Q: Which surface of the target, a multi-ubiquitin domain-containing protein from Bacillales, does this antibody Fv cover?

Target: MQEEKKEHQVQIYLNSRPRIVDKEKLSFRDVIVLYYGSYDENPNVAYTVSHKRNEHTPSVSMVDGDEVQVKEGMMFSVSKTDKS

Starting Fv: VH: EVQLVESGAEVKKPGASVKVSCKASGYNFDLYLIHWVRQAPGQRLEWMGWIAPRIGNAKYSQKFQDRVTITRDTSASTAYMELSSLRSEDTAIYYCARPSRPYKDLSGRIRLIEFPYWGQGTLVTVSS VL: QSALTQPASVSGSPGQSITISCTGTSSDVEDNKKVSWFQQHPGKAPKLMLYDVSKRPSGVSSRFSGSKSGNTASLTISGLQAEDEADYYCSSEADYPIYVFGGGTKLTVL

A: It covers the helix around L34, the following loop through E41, and neighbouring strands. Numbering is sequential along each chain; binder residues carry VH or VL, and unprefixed residues are the target's. All structures and binding effects here are computed, not measured.

Q: Is the VH L106S+R111S variant expected to bind less well than the starting sequence?

A: No, better binding is predicted, and this variant becomes the parent sequence. Neither CDR-H3 position touches the target steadily before or after, so contacts don't explain the gain.

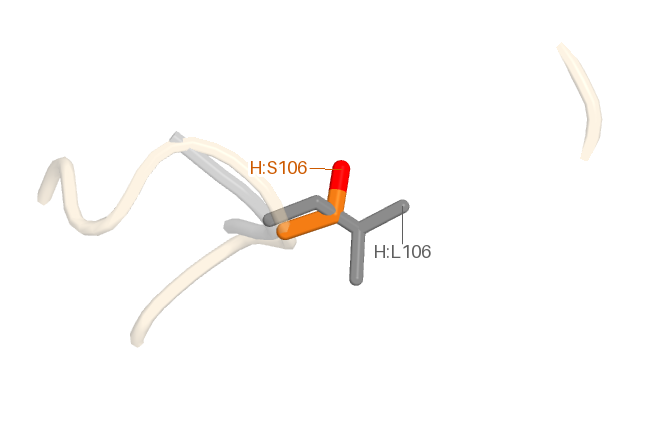
VH L106S, with no target residue close enough to draw; close-ups show old side chains gray, new ones orange and target residues blue. Here and below, any dashes link polar atoms that lie close in one sampled model; the text goes by what most predictions agree on, which may be fewer bonds.

Q: Would you keep VH A58T+P102F+L112R or drop it?

A: Drop it; predicted binding suffers badly. In the parent sequence's CDR-H3, VH P102 rests against Y36, S38, D40 and K80, and VH L112 against Y36 and G37, while VH A58 makes no steady contact. The variant has no reliable pose, leaving the cause unclear.

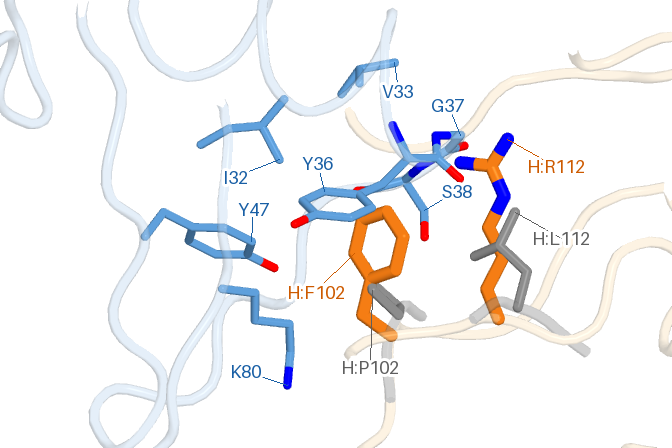
VH P102F+L112R overlaid on the parent sequence's pose, near Y36, G37, S38 and K80.

Q: Is predicted binding lower or higher after VH P102F+I110D+L112R?

A: Neither; it is essentially the same, so the parent sequence stays. VH F102 retains only Y36 and K80, and VH R112 just grazes Y36. VH I110 lay against Y36 and K80; aspartate gives up Y36 but forms a salt bridge with K80, perhaps offsetting the lost packing.

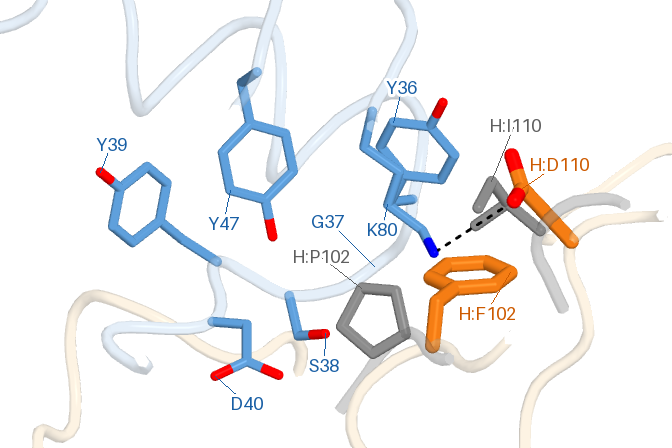
VH P102F+I110D near Y36, S38, D40 and K80.

Q: Is VH N57T+P102Y with VL Y96M expected to bind less well than the parent sequence?

A: Yes, weaker binding is predicted. VH T57, in CDR-H2, trades hydrogen bonds to the I20 and D22 backbone for packing against V21 and L34. VH Y102 loses Y36 and S38, and VL M96, in CDR-L3, moves from R17–R19 toward Y35 and Y36. The pose shifts and VH I110 and VH L112 also leave Y36, so no single mutation can be blamed.

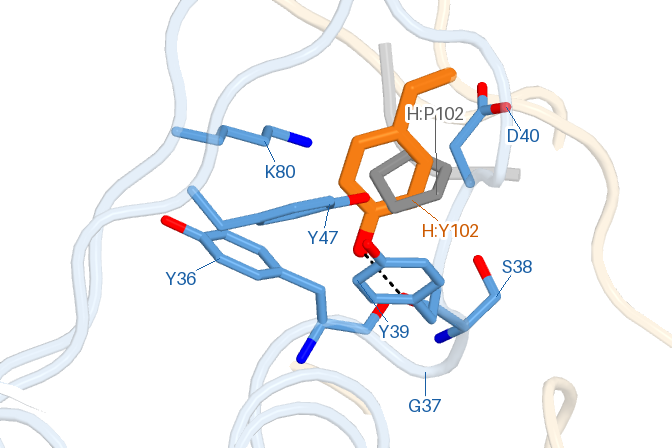
VH P102Y near Y36, S38, D40 and K80.

Q: Keep or drop VH L31H+I110L with VL D95N?

A: Drop it; modelled binding falls sharply. VH L31, in CDR-H1, lay against Y39 and E41, VH I110 against Y36 and K80, and VL D95 had no steady partner. Disturbing both packing sites may be costly, but there is no dependable pose to confirm that.

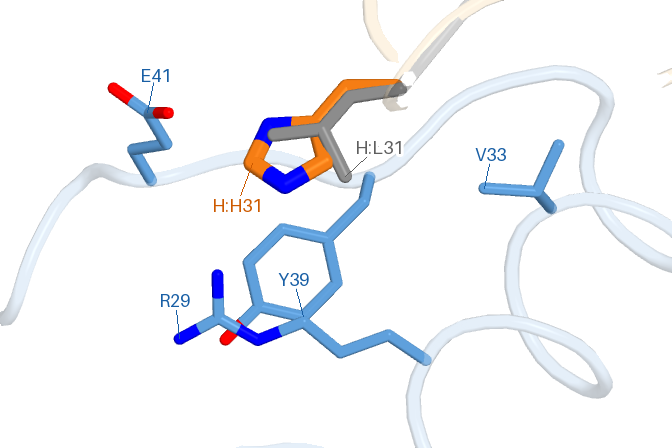
VH L31H near R29, V33, Y39 and E41.

Q: Is computed binding lower or higher after VH N57T+R109P with VL P97L?

A: Much higher, and this becomes the parent sequence. VH T57 again swaps hydrogen bonds for V21 and L34, nonpolar partners that suit its methyl group. VL L97 now brushes R19, L34 and Y35, while VH 109 stays out of steady contact. Elsewhere, VH L31 gains R29, VH L33 gains V33 and VH W50 gains R19. Broader packing may explain the gain, but VH N57T also appeared in a poorer variant, so credit belongs to the combination.

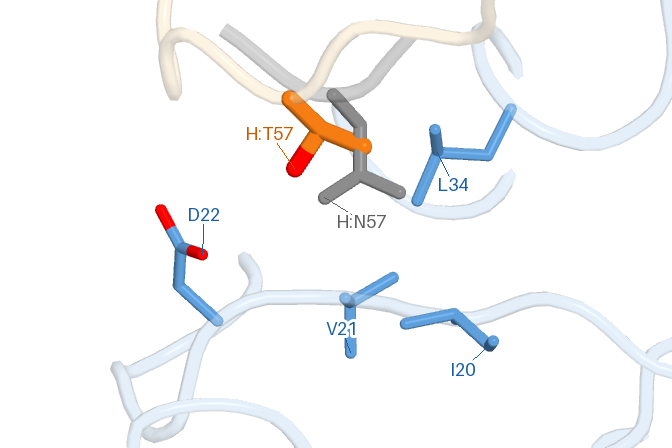
VH N57T near I20, V21, D22 and L34.

Q: Is weaker binding predicted for VH I110Y with VL Y96F+L97I?

A: No, comparable binding is expected, and the parent sequence stays. VL F96 loses tyrosine's hydrogen bonds to the L34 and Y35 backbone, but still lies against R17, R19 and Y35 and adds L14. VH Y110 leaves Y36 and K80 to hydrogen-bond with R17, and VL I97 behaves like leucine. Gains and losses appear to balance.

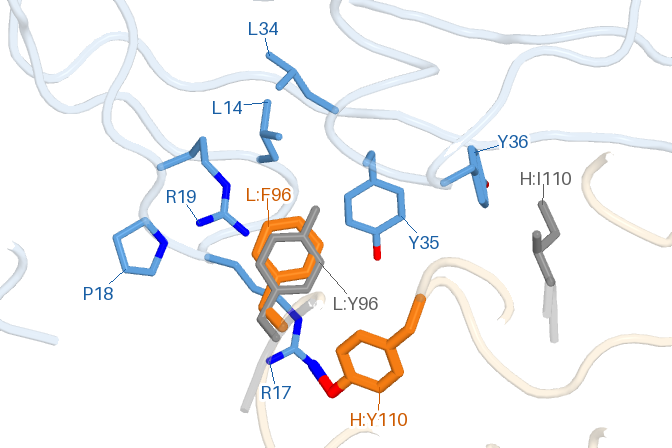
VL Y96F and VH I110Y near L14, R17, R19 and Y35.

Q: Would you keep VH N28R+L31R?

A: No; predicted binding suffers greatly. VH N28 only grazed E41, while VH L31 packed against R29, Y39 and E41. Both arginines form salt bridges with E41, but both also sit close to R29, and VH R54 loses its bridge to E67. Repulsion from R29 plausibly outweighs the new pairings.

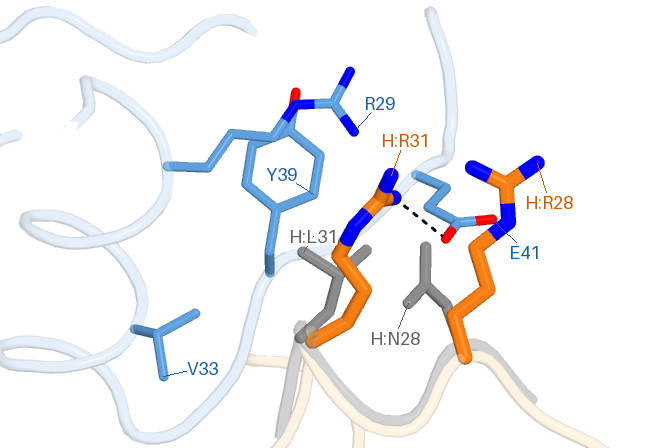
VH N28R+L31R near R29, Y39 and E41.

Q: Is predicted binding lower or higher after VH N28Q+L31F+T57N?

A: Lower. VH Q28 and VH F31 keep their predecessors' contacts. VH N57 recovers its hydrogen bonds to I20 and D22 but gives up V21 and L34, and VH L33 loses V33. This suggests packing serves VH 57 better, though the mutation isn't tested alone.

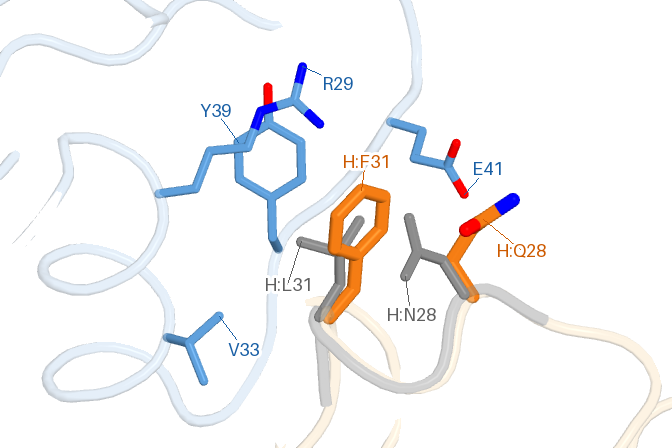
VH N28Q+L31F near R29, Y39 and E41.

Q: Is VH T57G with VL L97V expected to bind less well than the parent sequence?

A: Yes, weaker binding is predicted. Glycine has no side chain to reach V21 and L34, and the shorter VL V97 slips away from L34 and Y35. Both mutations take cover off L34, a likely reason for the decline.

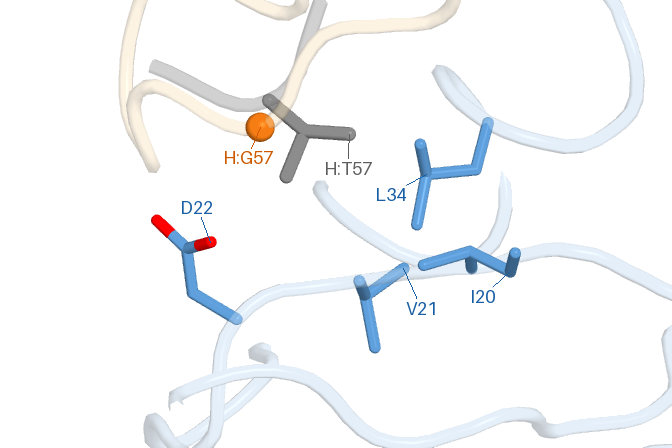
VH T57G near V21 and L34.

Q: Keep or drop VH Y32D+R54T?

A: Drop it; computed binding is far weaker. VH D32 stays against S38 and adds a hydrogen bond, but VH S100 loses its own to S38. In CDR-H2, VH R54 formed salt bridges with D30 and E67; threonine offers only hydrogen bonds to D30 and K23. Leaving that acidic pair without its positive partner is probably costly.

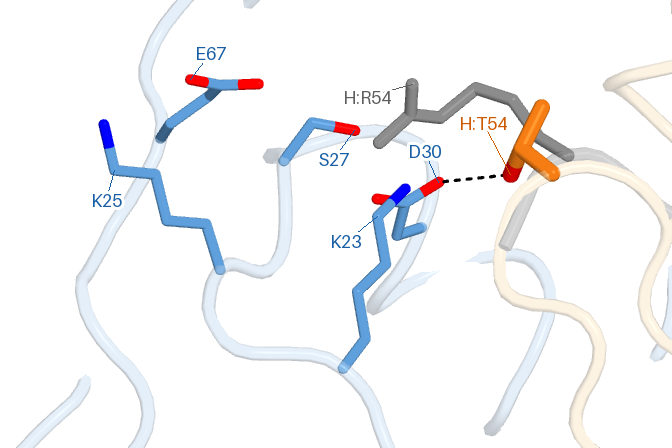
VH R54T near K23, D30 and E67.

Q: Is modelled binding lower or higher after VH L33A with VL Y96P?

A: Much lower. VH A33, in CDR-H1, keeps the backbone hydrogen bond to G37 but no longer reaches V33. VL P96 touches only R17, losing R19, Y35 and the hydrogen bonds to the helix. The VH R54 bridge to E67 also goes. Both replacements seem too small for their sites.

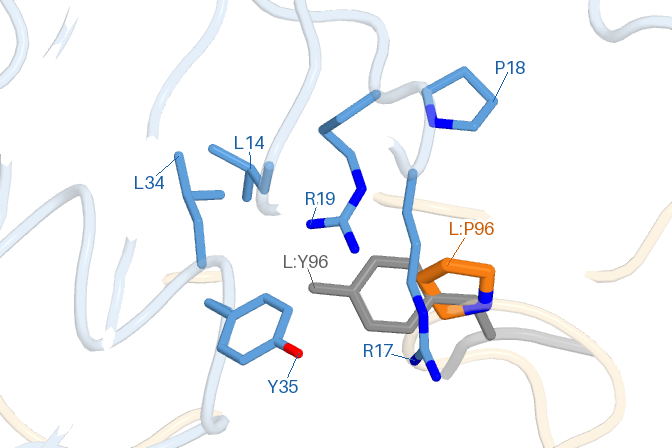
VL Y96P near R17, R19, L34 and Y35.

Q: Is weaker binding expected from VH L33N with VL Y96E+L97P?

A: Yes, far weaker binding is predicted. All three positions lose steady contact, the pose moves, and VH W50 leaves R19 and L34. Polar replacements seem ill-suited to covering V33 and Y35, and the glutamate forms no bridge with R17 or R19.

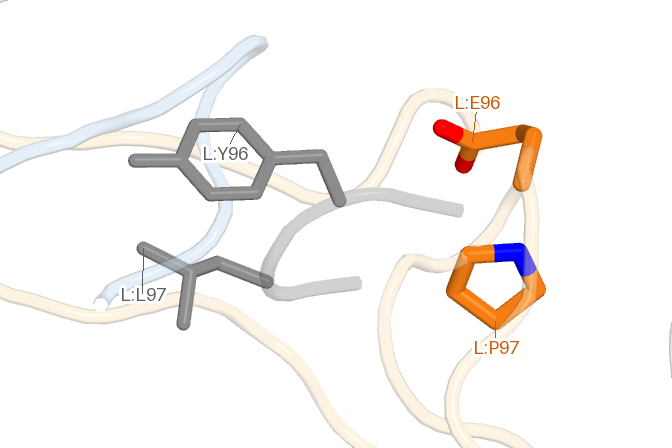
VL Y96E+L97P with the parent sequence overlaid on the new pose, where no target residue is close enough to draw.

Q: Would you keep VH I55V with VL Y96T?

A: No; predicted binding suffers. VH I55, in CDR-H2, spans L26, D30 and L34, whereas valine reaches only D30. VL T96 keeps only R17. Shorter side chains again leave nonpolar surface uncovered, which probably accounts for the loss.

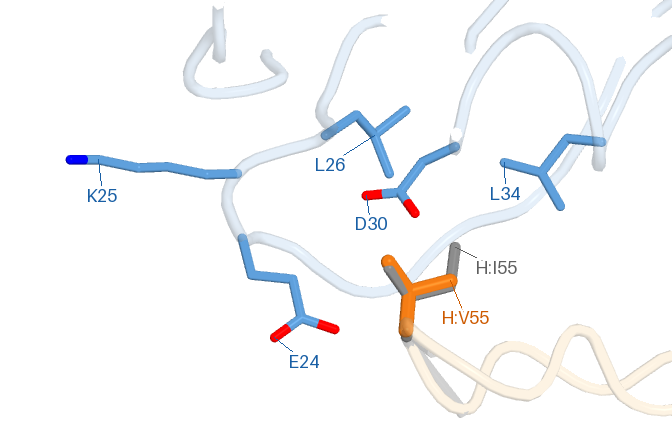
VH I55V near L26, D30 and L34.

Q: Is predicted binding lower or higher after VH I55E+I110L with VL L97W?

A: Far lower. No trustworthy pose emerges, so any explanation is tentative. Glutamate would put a negative charge beside D30, where isoleucine also covered L26 and L34, and tryptophan might crowd L34 and Y35. VH I110L, at the Y36 and K80 site, also featured in an earlier variant without a reliable pose.

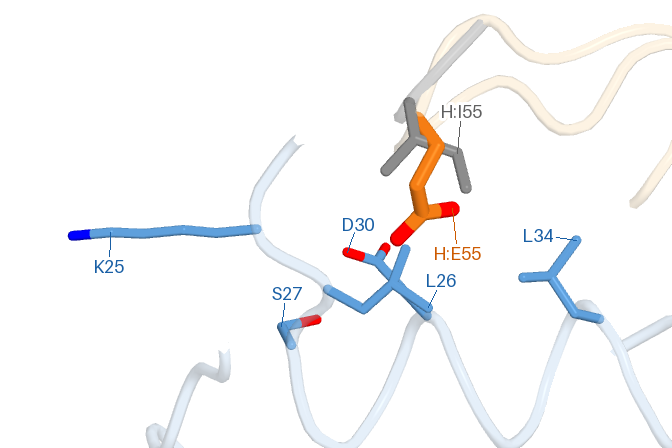
VH I55E overlaid on the parent sequence's pose, near L26, D30 and L34.

Q: Which design is best overall?

A: The one carrying VH N57T+L106S+R109P+R111S and VL P97L. Its modelled interface is confident, and it is predicted to bind far better than the starting Fv.

Final Fv: VH: EVQLVESGAEVKKPGASVKVSCKASGYNFDLYLIHWVRQAPGQRLEWMGWIAPRIGTAKYSQKFQDRVTITRDTSASTAYMELSSLRSEDTAIYYCARPSRPYKDSSGPISLIEFPYWGQGTLVTVSS VL: QSALTQPASVSGSPGQSITISCTGTSSDVEDNKKVSWFQQHPGKAPKLMLYDVSKRPSGVSSRFSGSKSGNTASLTISGLQAEDEADYYCSSEADYLIYVFGGGTKLTVL

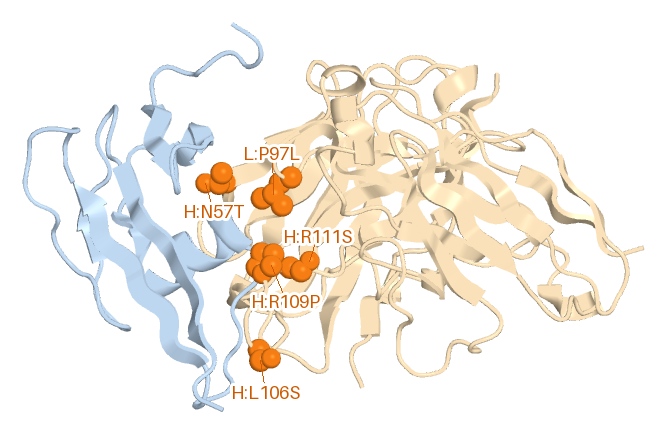
The final complex, with the target pale blue, the binder pale orange and side chains that differ from the start as orange spheres.

Q: What does this target want from a binder?

A: Mutations always came in groups, so single-position preferences are inferences. The predictions favor nonpolar cover around V33, L34 and Y35, from VH L33, VH W50, VH I55, VH T57 and VL L97, with an aromatic ring at VL 96 against R17, R19 and Y35. They favor arginine at VH 54 for D30 and E67, and leucine at VH 31 beside R29 and Y39. VH P102 and VH I110 cover Y36 and K80, though some combinations there are tolerated. The predictions disfavor positive charge beside R29, small or polar replacements at VH 33 and VL 96, and shortening the side chains that reach L34.